The target is an Lsr2 family protein from Corynebacterium pseudotuberculosis.

Target sequence: MARREITQFFDDIDNTPLDESEVRVISFSFDGEDFTIDLSEENAEKFREAIRPYTEKASRTMSQRTPVGHDPKDVRQWAKSKKIDIAARGKIPQEVIDAYVQAHKR

Starting minibinder sequence: MRKLSLEDLIRILKRMVRSIREEGDDEEARKPIRSIEGYIRELEETLRRRRAAEAAALKAHHQ

Co-folded model of the target and the binder:
């Protein structure tokens, strides 16, 4: 008699058994670590909806970062004259860029 | 690659909330925090129900 092994999937949230066609394996990365979780289609949708505002915000950061083309050297020099403490290297905080633009209205 | 238990998922979601709060306390950060925290509460209720059911099953199955 032949012996067969059958893989049984379970929803990792509620521990219900799942058919192979129903299971959704969700993979994601956070803080440089990769994770997987097996969910029913219903629970996978709930997970995606719960984090959607976070992932939607991340998509919006793909828009233009410097739409007006200001020279970073000018922004840093202005910030220094206003005694705004920013790093000499790295990215200028958006708050500082916004203040620079406001102060230099056309 | 790491497979998550329900407890691990809750822990990671809480880390995600903390990470969002550390980036700033503006209105755009608060929306994802509320969404994720609501989901965490649902998961914690599910975890409590699972632990209660598991404890009851172990008691009934004790030999």
């Amino acid at each position: 008699m032949a012996r067969r092994e059958i893989t049984q999937f379970f929803d990792d949230i509620d521990n219900t058994p799942l058919d192979e066609s129903e299971v959704r394996v969700i993979s994601f990365s956070f803080d440089g670590e990769d994770f997987t979780i097996d969910l029913s289609e219903e629970n996978a949708e709930k997970f995606r909806e719960a984090i959607r505002p976070y992932t939607e915000k991340a998509s919006r950061t793909m828009s233009q970062r410097t739409p007006v083309g200001h020279d970073p050297k000018d922004v840093r020099q202005w910030a220094k004259s206003k005694k705004i403490d920013i790093a000499a290297r790295g990215k200028i905080p958006q708050e500082v860029i916004d203040a620079y633009v406001q102060a230099h209205k056309r | 690659m790491r497979k998550l238990s329900l407890e691990d998922l809750i822990r990671i979601l809480k880390r995600m909330v903390r990470s969002i709060r550390e980036e700033g306390d503006d209105e755009e950060a608060r929306k994802p925090i509320r969404s994720i925290e609501g989901y965490i509460r649902e998961l914690e209720e599910t975890l409590r129900r699972r632990r209660a059911a598991e404890a009851a099953a172990l008691k009934a199955h004790h030999q």

All structures and binding effects described here come from calculation rather than experiment.

The first round makes the binder replacement Glu27Pro, which is predicted to be harmless but no improvement. Position 27, early in the binder's second helix, makes no lasting contact with the target as either residue, although binder Ile36 now rests against target Tyr54. Proline is generally tolerated near the start of a helix. The starting design remains the incumbent, the best design so far and the basis for the next round.

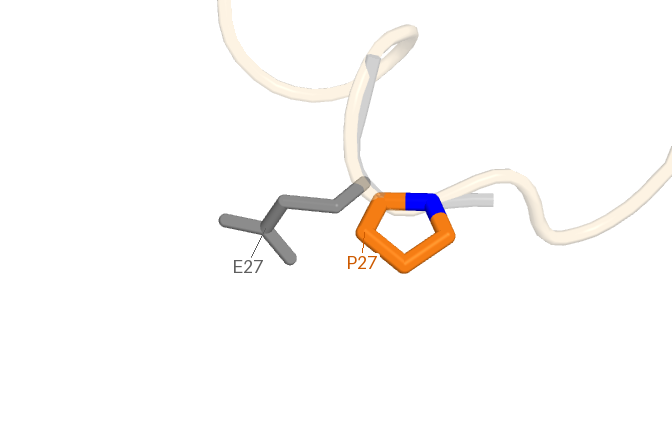
Glu27Pro, with no target residue near enough to draw; in the close-ups, old side chains are gray, new ones orange and target residues blue. Only one of the repeated predictions is pictured each time, with dashes for its possible hydrogen bonds; the description keeps to bonds found in a majority of the models.

Ser5Asn is predicted to stabilize the complex, and the variant becomes the incumbent. The position lies in the loop leading into the binder's first helix. Serine has no consistent partner on the target, and asparagine only grazes target Asp12, so the contacts do little to explain the gain.

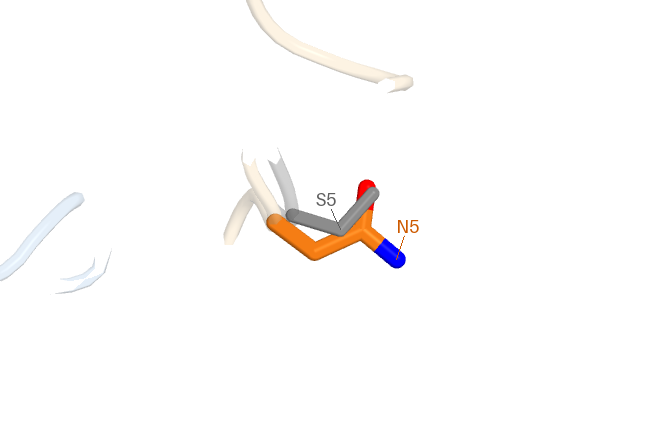
Ser5Asn, with no target residue close enough to be shown.

With Met16Ile, in the first helix, the design is predicted to bind about as well as before. Both side chains lie against target Phe30 and Tyr54, which suggests that these rings accept either a flexible or a branched hydrophobic partner of this size. The incumbent keeps methionine.

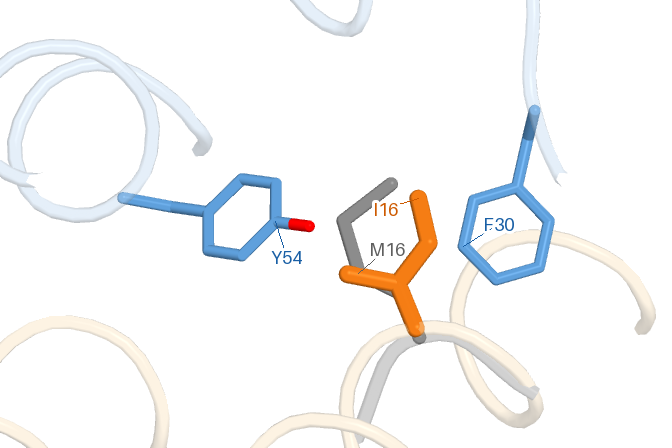
Met16Ile beside target Phe30 and Tyr54.

The fourth round pairs Ser19Ala with Glu23Gln, both in the first helix, and is predicted to be harmless. Alanine meets target Phe30 just as serine does, so the hydroxyl appears dispensable. Glutamine gives up a contact with target Lys57 that was already marginal. Neither replacement is retained.

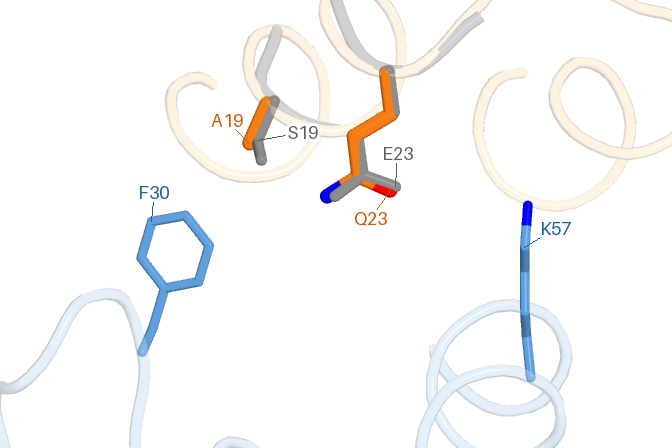
Ser19Ala and Glu23Gln with target Phe30 and Lys57.

Glu28Asp and Ala55Lys, in the second helix, are together predicted to leave stability essentially unchanged. Binder Glu28 forms a salt bridge with target Arg60, whereas aspartate here only brushes Arg60 and Lys57. Position 55 has no regular target contact before or after. The salt bridge therefore seems to contribute little, and the incumbent stands.

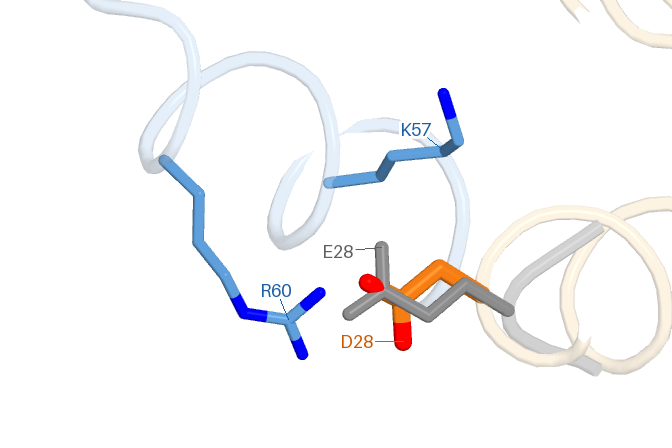
Glu28Asp near target Lys57 and Arg60.

Round six combines Arg2Tyr, Leu9Ser, Glu28Gln and Tyr39Phe, a set predicted to be harmful and not kept. In the binder's N-terminal loop, Tyr2 preserves the backbone hydrogen bonds to target Asp34 and Thr36, while Phe39 in the second helix preserves the packing on target Lys46, Phe47 and Ala50. Gln28 loses the salt bridge. In the first helix, Leu9 fits against target Ile13, Ile37 and Phe47, but serine only skims the latter two. A small polar group in this hydrophobic cluster is the likeliest cause, although it is not tested alone.

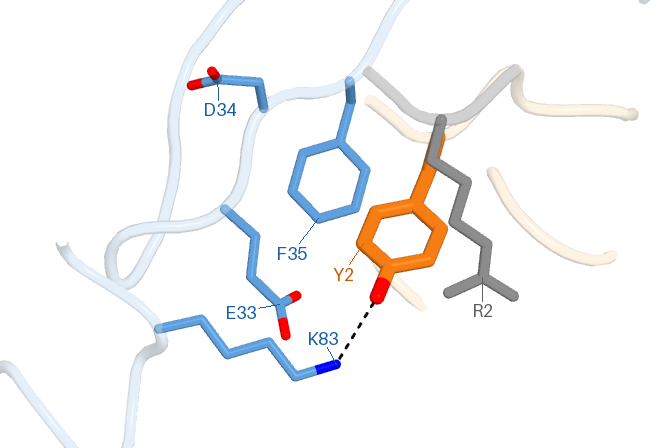
Arg2Tyr with target Glu33, Asp34 and Phe35.

Ser19Phe is predicted to be neither helpful nor harmful. The new ring lies on target Tyr54, where serine touches Phe30, and binder Ile36 also reaches Tyr54. Since serine, alanine and phenylalanine fare alike, this position seems undemanding about size. Serine stays.

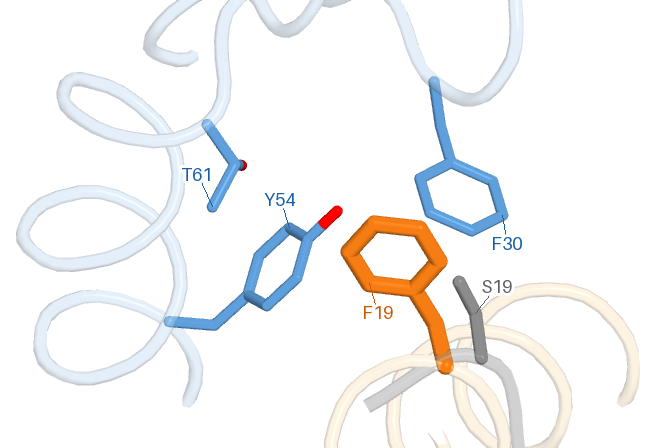
Ser19Phe among target Phe30, Tyr54 and Thr61.

A variant carrying Leu6Ile, Leu13Asn, Arg15Lys and Asp26Lys is predicted to bind worse and is set aside. Binder Ile6 still meets target Ile13, and position 26, in the loop between the helices, has no stable contact either way. In the first helix, Arg15 lies on target Phe30 and forms salt bridges with Asp31 and Glu33; lysine keeps all but the Glu33 bridge. Binder Leu13 lightly touches target Phe47 and Ile51, and asparagine reaches only Ile51. The lost bridge and the polar amide beside hydrophobic residues are both plausible costs.

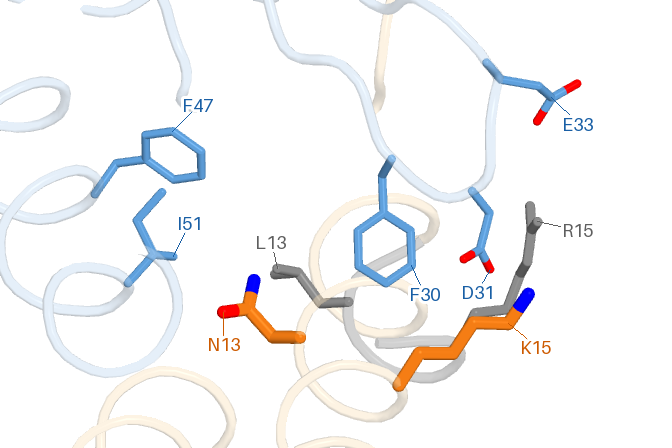
Arg15Lys and Leu13Asn with target Phe30, Asp31, Glu33, Phe47 and Ile51.

In round nine, Leu4Phe, Leu6Met, Glu23Tyr and Leu43Thr are predicted to destabilize the complex severely, and the variant is discarded. No reliable binding arrangement emerges, so only the incumbent's contacts can be read. Its Leu4 nestles against target Phe28, Phe35 and Ile37 and shares a backbone hydrogen bond with Thr36, its Leu6 and Leu43 both cover target Ile13, and its Glu23 is barely involved. Phenylalanine may crowd the first site, and threonine may cover the second poorly, but the effects cannot be separated.

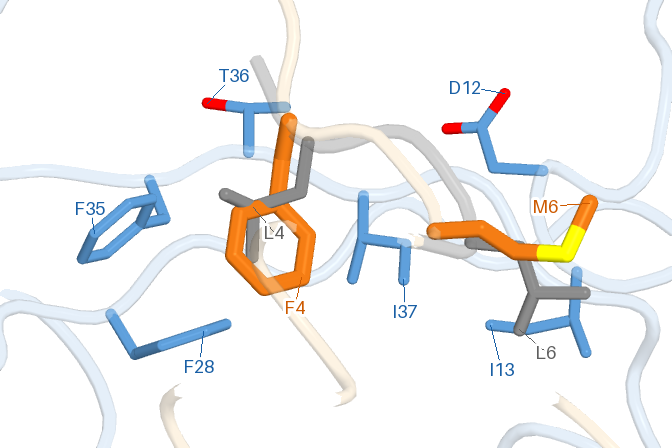
Leu4Phe and Leu6Met with target Asp12, Ile13, Phe28, Phe35, Thr36 and Ile37.

Leu13Phe with Tyr39Leu is predicted to be very harmful, and the incumbent is unchanged. This complex cannot be modelled with confidence either. Both binder positions adjoin target Phe47, with Leu13 touching it lightly and Tyr39 lying along the helix that carries it. Moving the aromatic ring from one position to the other could overfill one space while underfilling its neighbor.

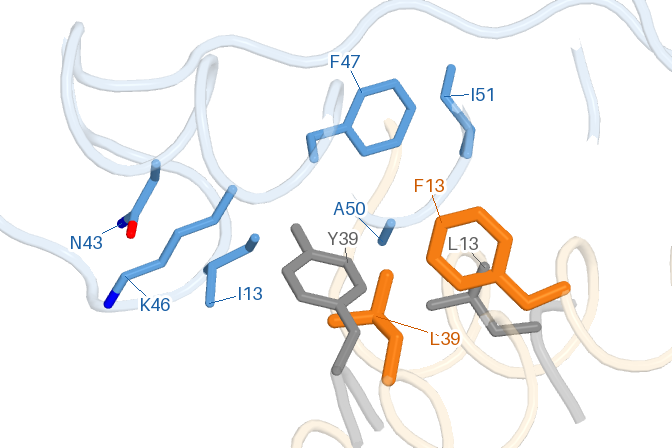
Tyr39Leu and Leu13Phe around target Lys46, Phe47, Ala50 and Ile51.

Arg2Trp, on its own, is predicted to be harmless, though it offers no reason to change the incumbent. Tryptophan keeps the packing on target Phe35 and both backbone hydrogen bonds to Asp34 and Thr36. The binder's N-terminus pairs with this target strand through its main chain, which probably explains why the positive charge can be spared.

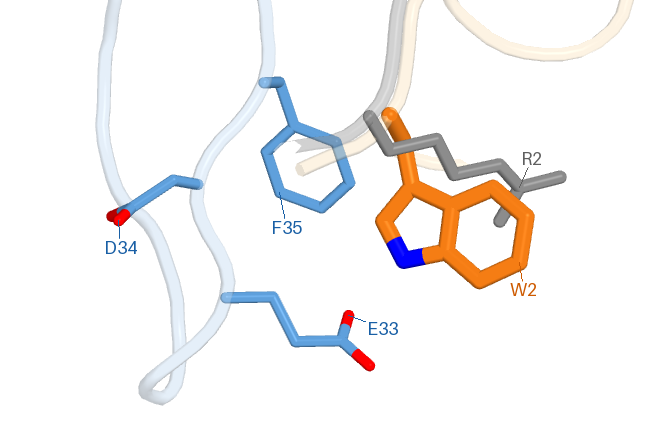
Arg2Trp alongside target Glu33, Asp34 and Phe35.

The twelfth round introduces Leu4Asn and Thr46Arg, which are predicted to destabilize the complex and are not adopted. Asn4 loses all of leucine's contacts, including the backbone bond to target Thr36. The adjoining segment loosens too: binder Met1 leaves target Phe35 and Thr36, and binder Arg2 loses its bond to Asp34. In the second helix, Arg46 still touches target Ile13 and gains a salt bridge to Asp14, but it also approaches the like charge of target Lys46. That bridge and a new hydrogen bond from binder Asn5 to target Asp12 apparently cannot offset the weakened strand pairing.

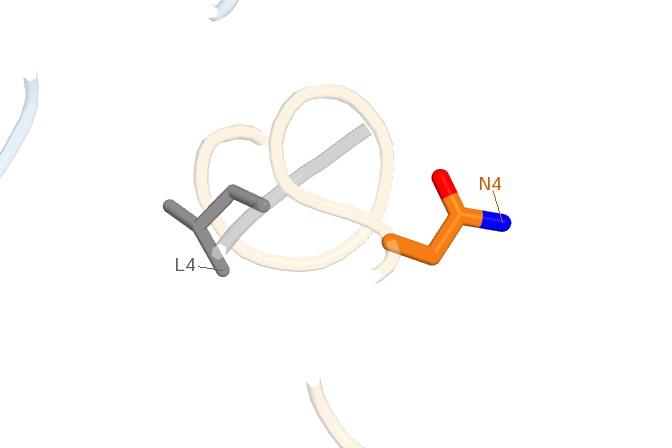
Leu4Asn, drawn without target residues because none lies close enough.

Met1Lys, Met16Arg, Tyr39Ile and Arg50Lys yield a design that is predicted to bind far worse, with no dependable placement on the target, and it is dropped. In the incumbent, Met1 lies across target Asp34, Phe35, Thr36 and Asp98, and Arg50 hydrogen-bonds to the backbone of target Ile13. The variant alters both, puts a charge where Met16 meets two aromatic rings, and removes the ring at position 39. The last two changes look especially costly on chemical grounds, but neither is isolated.

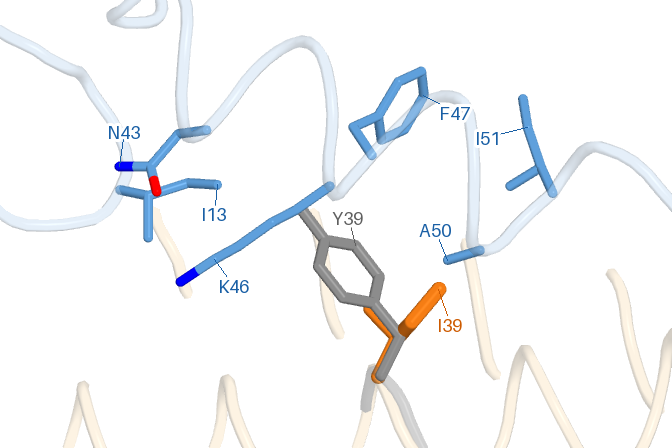
Tyr39Ile with target Ile13, Asn43, Lys46, Phe47, Ala50 and Ile51.

Round fourteen tries Met1Tyr, Met16Trp, Ile20Tyr and Leu43Met; the combination is predicted to be harmful and goes no further. Tyr1 touches target Asp34 and Gln94 but loses Phe35, Thr36 and Asp98. Trp16 gives up target Phe30, keeps Tyr54 and reaches Phe28, Ile51 and Pro67. Tyr20 adds target Lys57 to the existing contact with Tyr54, and Met43 stays on target Ile13. The larger rings find new neighbors, but perhaps at the expense of better-fitting contacts with the target's strands.

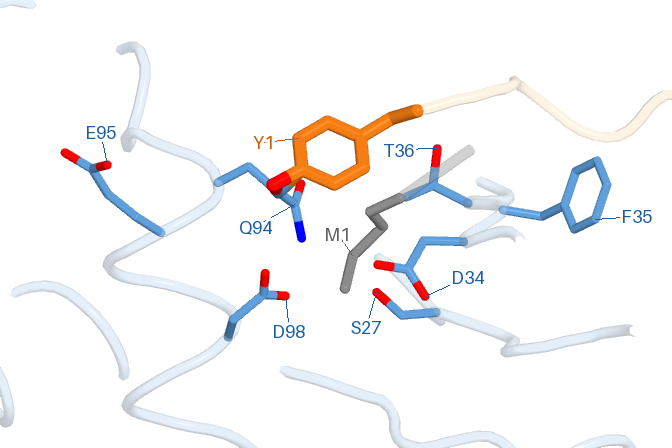
Met1Tyr near target Asp34, Phe35, Thr36, Gln94 and Asp98.

Ile12Val, Arg15Trp, Ile20Met and Leu43Val are jointly predicted to destabilize the complex, so the incumbent holds. In the first helix, Val12 keeps target Phe28 but trades Phe35 for Phe30, and Met20 touches target Pro53 as well as Tyr54. Trp15 rests on target Phe30 and Tyr54 but cannot form arginine's salt bridges. Val43 no longer reaches target Ile13. Elsewhere, binder Met16 shifts from target Phe30 to Ile51, and binder Ser35 loses its hydrogen bond to the backbone of target Ala50. The damage may well be spread over several sites.

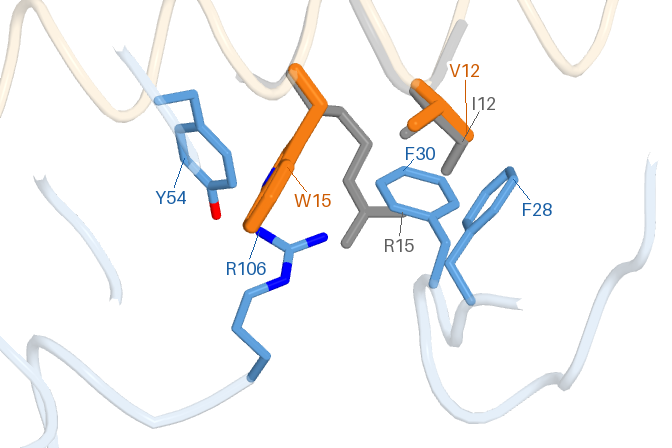
Arg15Trp and Ile12Val with target Phe28, Phe30 and Tyr54.

Leu4Ala together with Ile20Val is predicted to bind about as well as the incumbent, which is retained. Ala4 loses target Phe28 and Ile37 but keeps Phe35 and the backbone bond to Thr36, while Val20 remains on target Tyr54. Small gains appear nearby, including binder Lys3 against target Asp38. The contrast with Asn4 suggests that preserving the strand pairing matters more at position 4 than filling all of leucine's space.

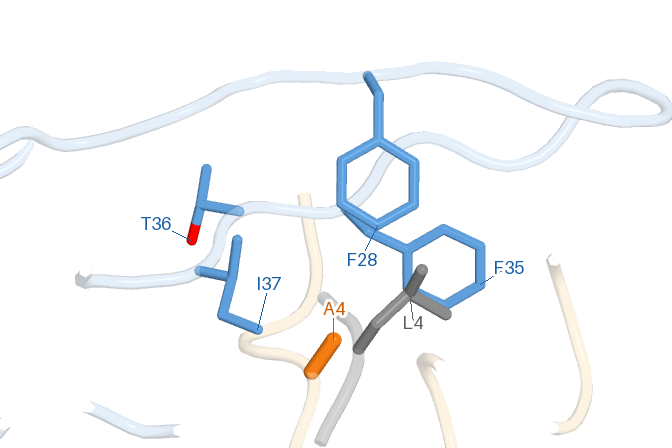
Leu4Ala against target Phe28, Phe35, Thr36 and Ile37.

In round seventeen, Arg2Ser and Leu9Lys are predicted to be severely harmful, leaving no trustworthy model of the complex, and neither is carried forward. Position 2 binds largely through its backbone and has accepted tryptophan, although a side chain as small as serine is not tested alone. Suspicion falls mainly on Lys9, which would bring a charge into the hydrophobic cluster of target Ile13, Ile37 and Phe47.

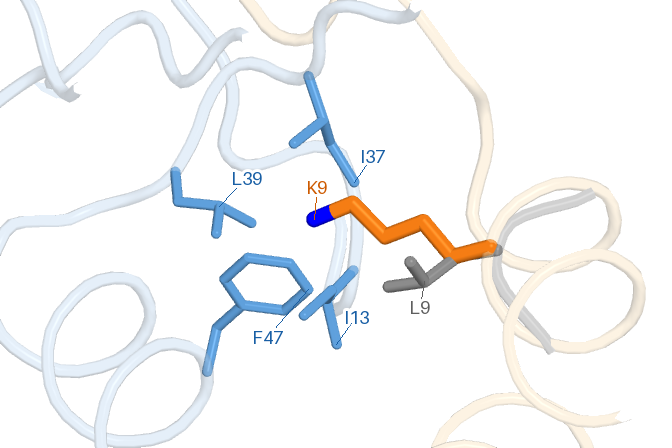
Leu9Lys with target Ile13, Ile37, Leu39 and Phe47.

The pair Pro32Ala and Arg50Gln is predicted to be helpful and gives a new incumbent. Ala32 lies on target Pro53 and Tyr54 as proline does, and Gln50 maintains the hydrogen bond to the backbone of target Ile13. Binder Thr46 loses its contact with that residue, so the contacts offer no clear explanation. Alanine may support the second helix better than proline, but the credit belongs to the pair.

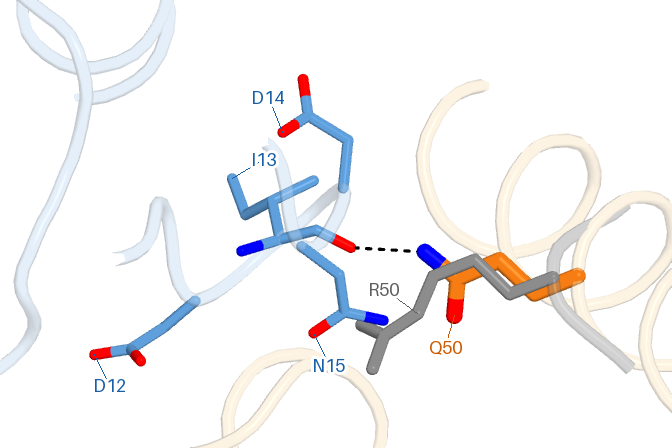
Arg50Gln beside target Asp12, Ile13, Asp14 and Asn15.

Round nineteen applies Glu27Pro, Glu28Asp, Gln50Arg and Ala56Leu, and the result is predicted to bind better, making it the incumbent. Pro27 and Leu56 make no persistent target contact, and Asp28 this time preserves the salt bridge to target Arg60. The restored Arg50 hydrogen-bonds to the backbone of both target Asp12 and Ile13 and lies against Ile13 and Asp14, while binder Thr46 regains target Ile13. This fuller hold on the target loop may account for the gain, especially as Pro27 and Asp28 made no difference in earlier rounds, but no variant isolates it.

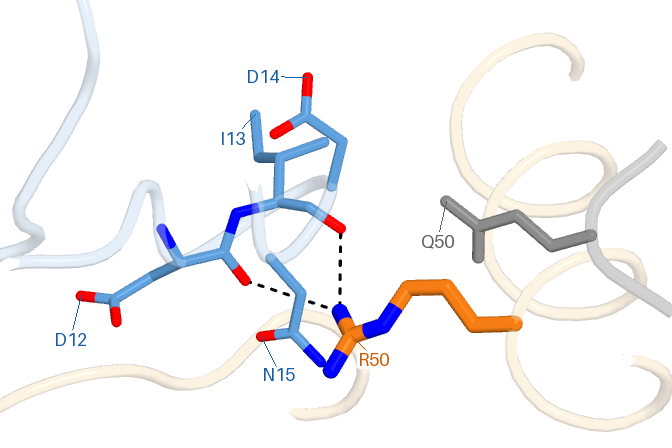
Gln50Arg with target Asp12, Ile13, Asp14 and Asn15.

This incumbent is the best design overall. It differs from the start by Ser5Asn, Glu27Pro, Glu28Asp, Pro32Ala and Ala56Leu, and it is predicted to bind far better, through a confidently modelled interface.

Final sequence: MRKLNLEDLIRILKRMVRSIREEGDDPDARKAIRSIEGYIRELEETLRRRRAAEALALKAHHQ

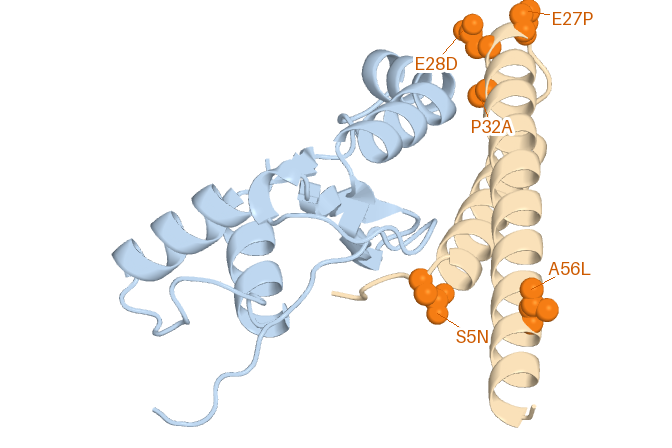
The final complex, with the target in pale blue, the binder in pale orange and side chains that differ from the start as orange spheres.

The predictions favor a binder whose N-terminal backbone, at positions 2 and 4, pairs with target Asp34 and Thr36, with a small or medium aliphatic residue at 4. Beside this, they favor hydrophobic side chains of moderate size: leucine at 9 for target Ile13, Ile37 and Phe47, isoleucine at 12 for target Phe28 and Phe35, methionine or isoleucine at 16 for target Phe30 and Tyr54, and leucines at 6 and 43 for target Ile13. The best model also keeps an aromatic ring at 39 along the target's Phe47 helix and alanine at 32 against target Pro53 and Tyr54. Its polar contacts lie around this core, with binder Arg15 bridging target Asp31 and Glu33, Ser35 bonding to the backbone of target Ala50, and Arg50 holding the target's Ile13 loop. Binder positions 19 and 27 appear permissive.

The predictions disfavor polar or charged residues at binder positions 4, 9, 13 and 16, loss of the ring at 39, loss of arginine at 15, shorter side chains at 43, and several bulky rings added at once. These cautions all come from combined replacements, so they are better supported as a pattern than at any single position.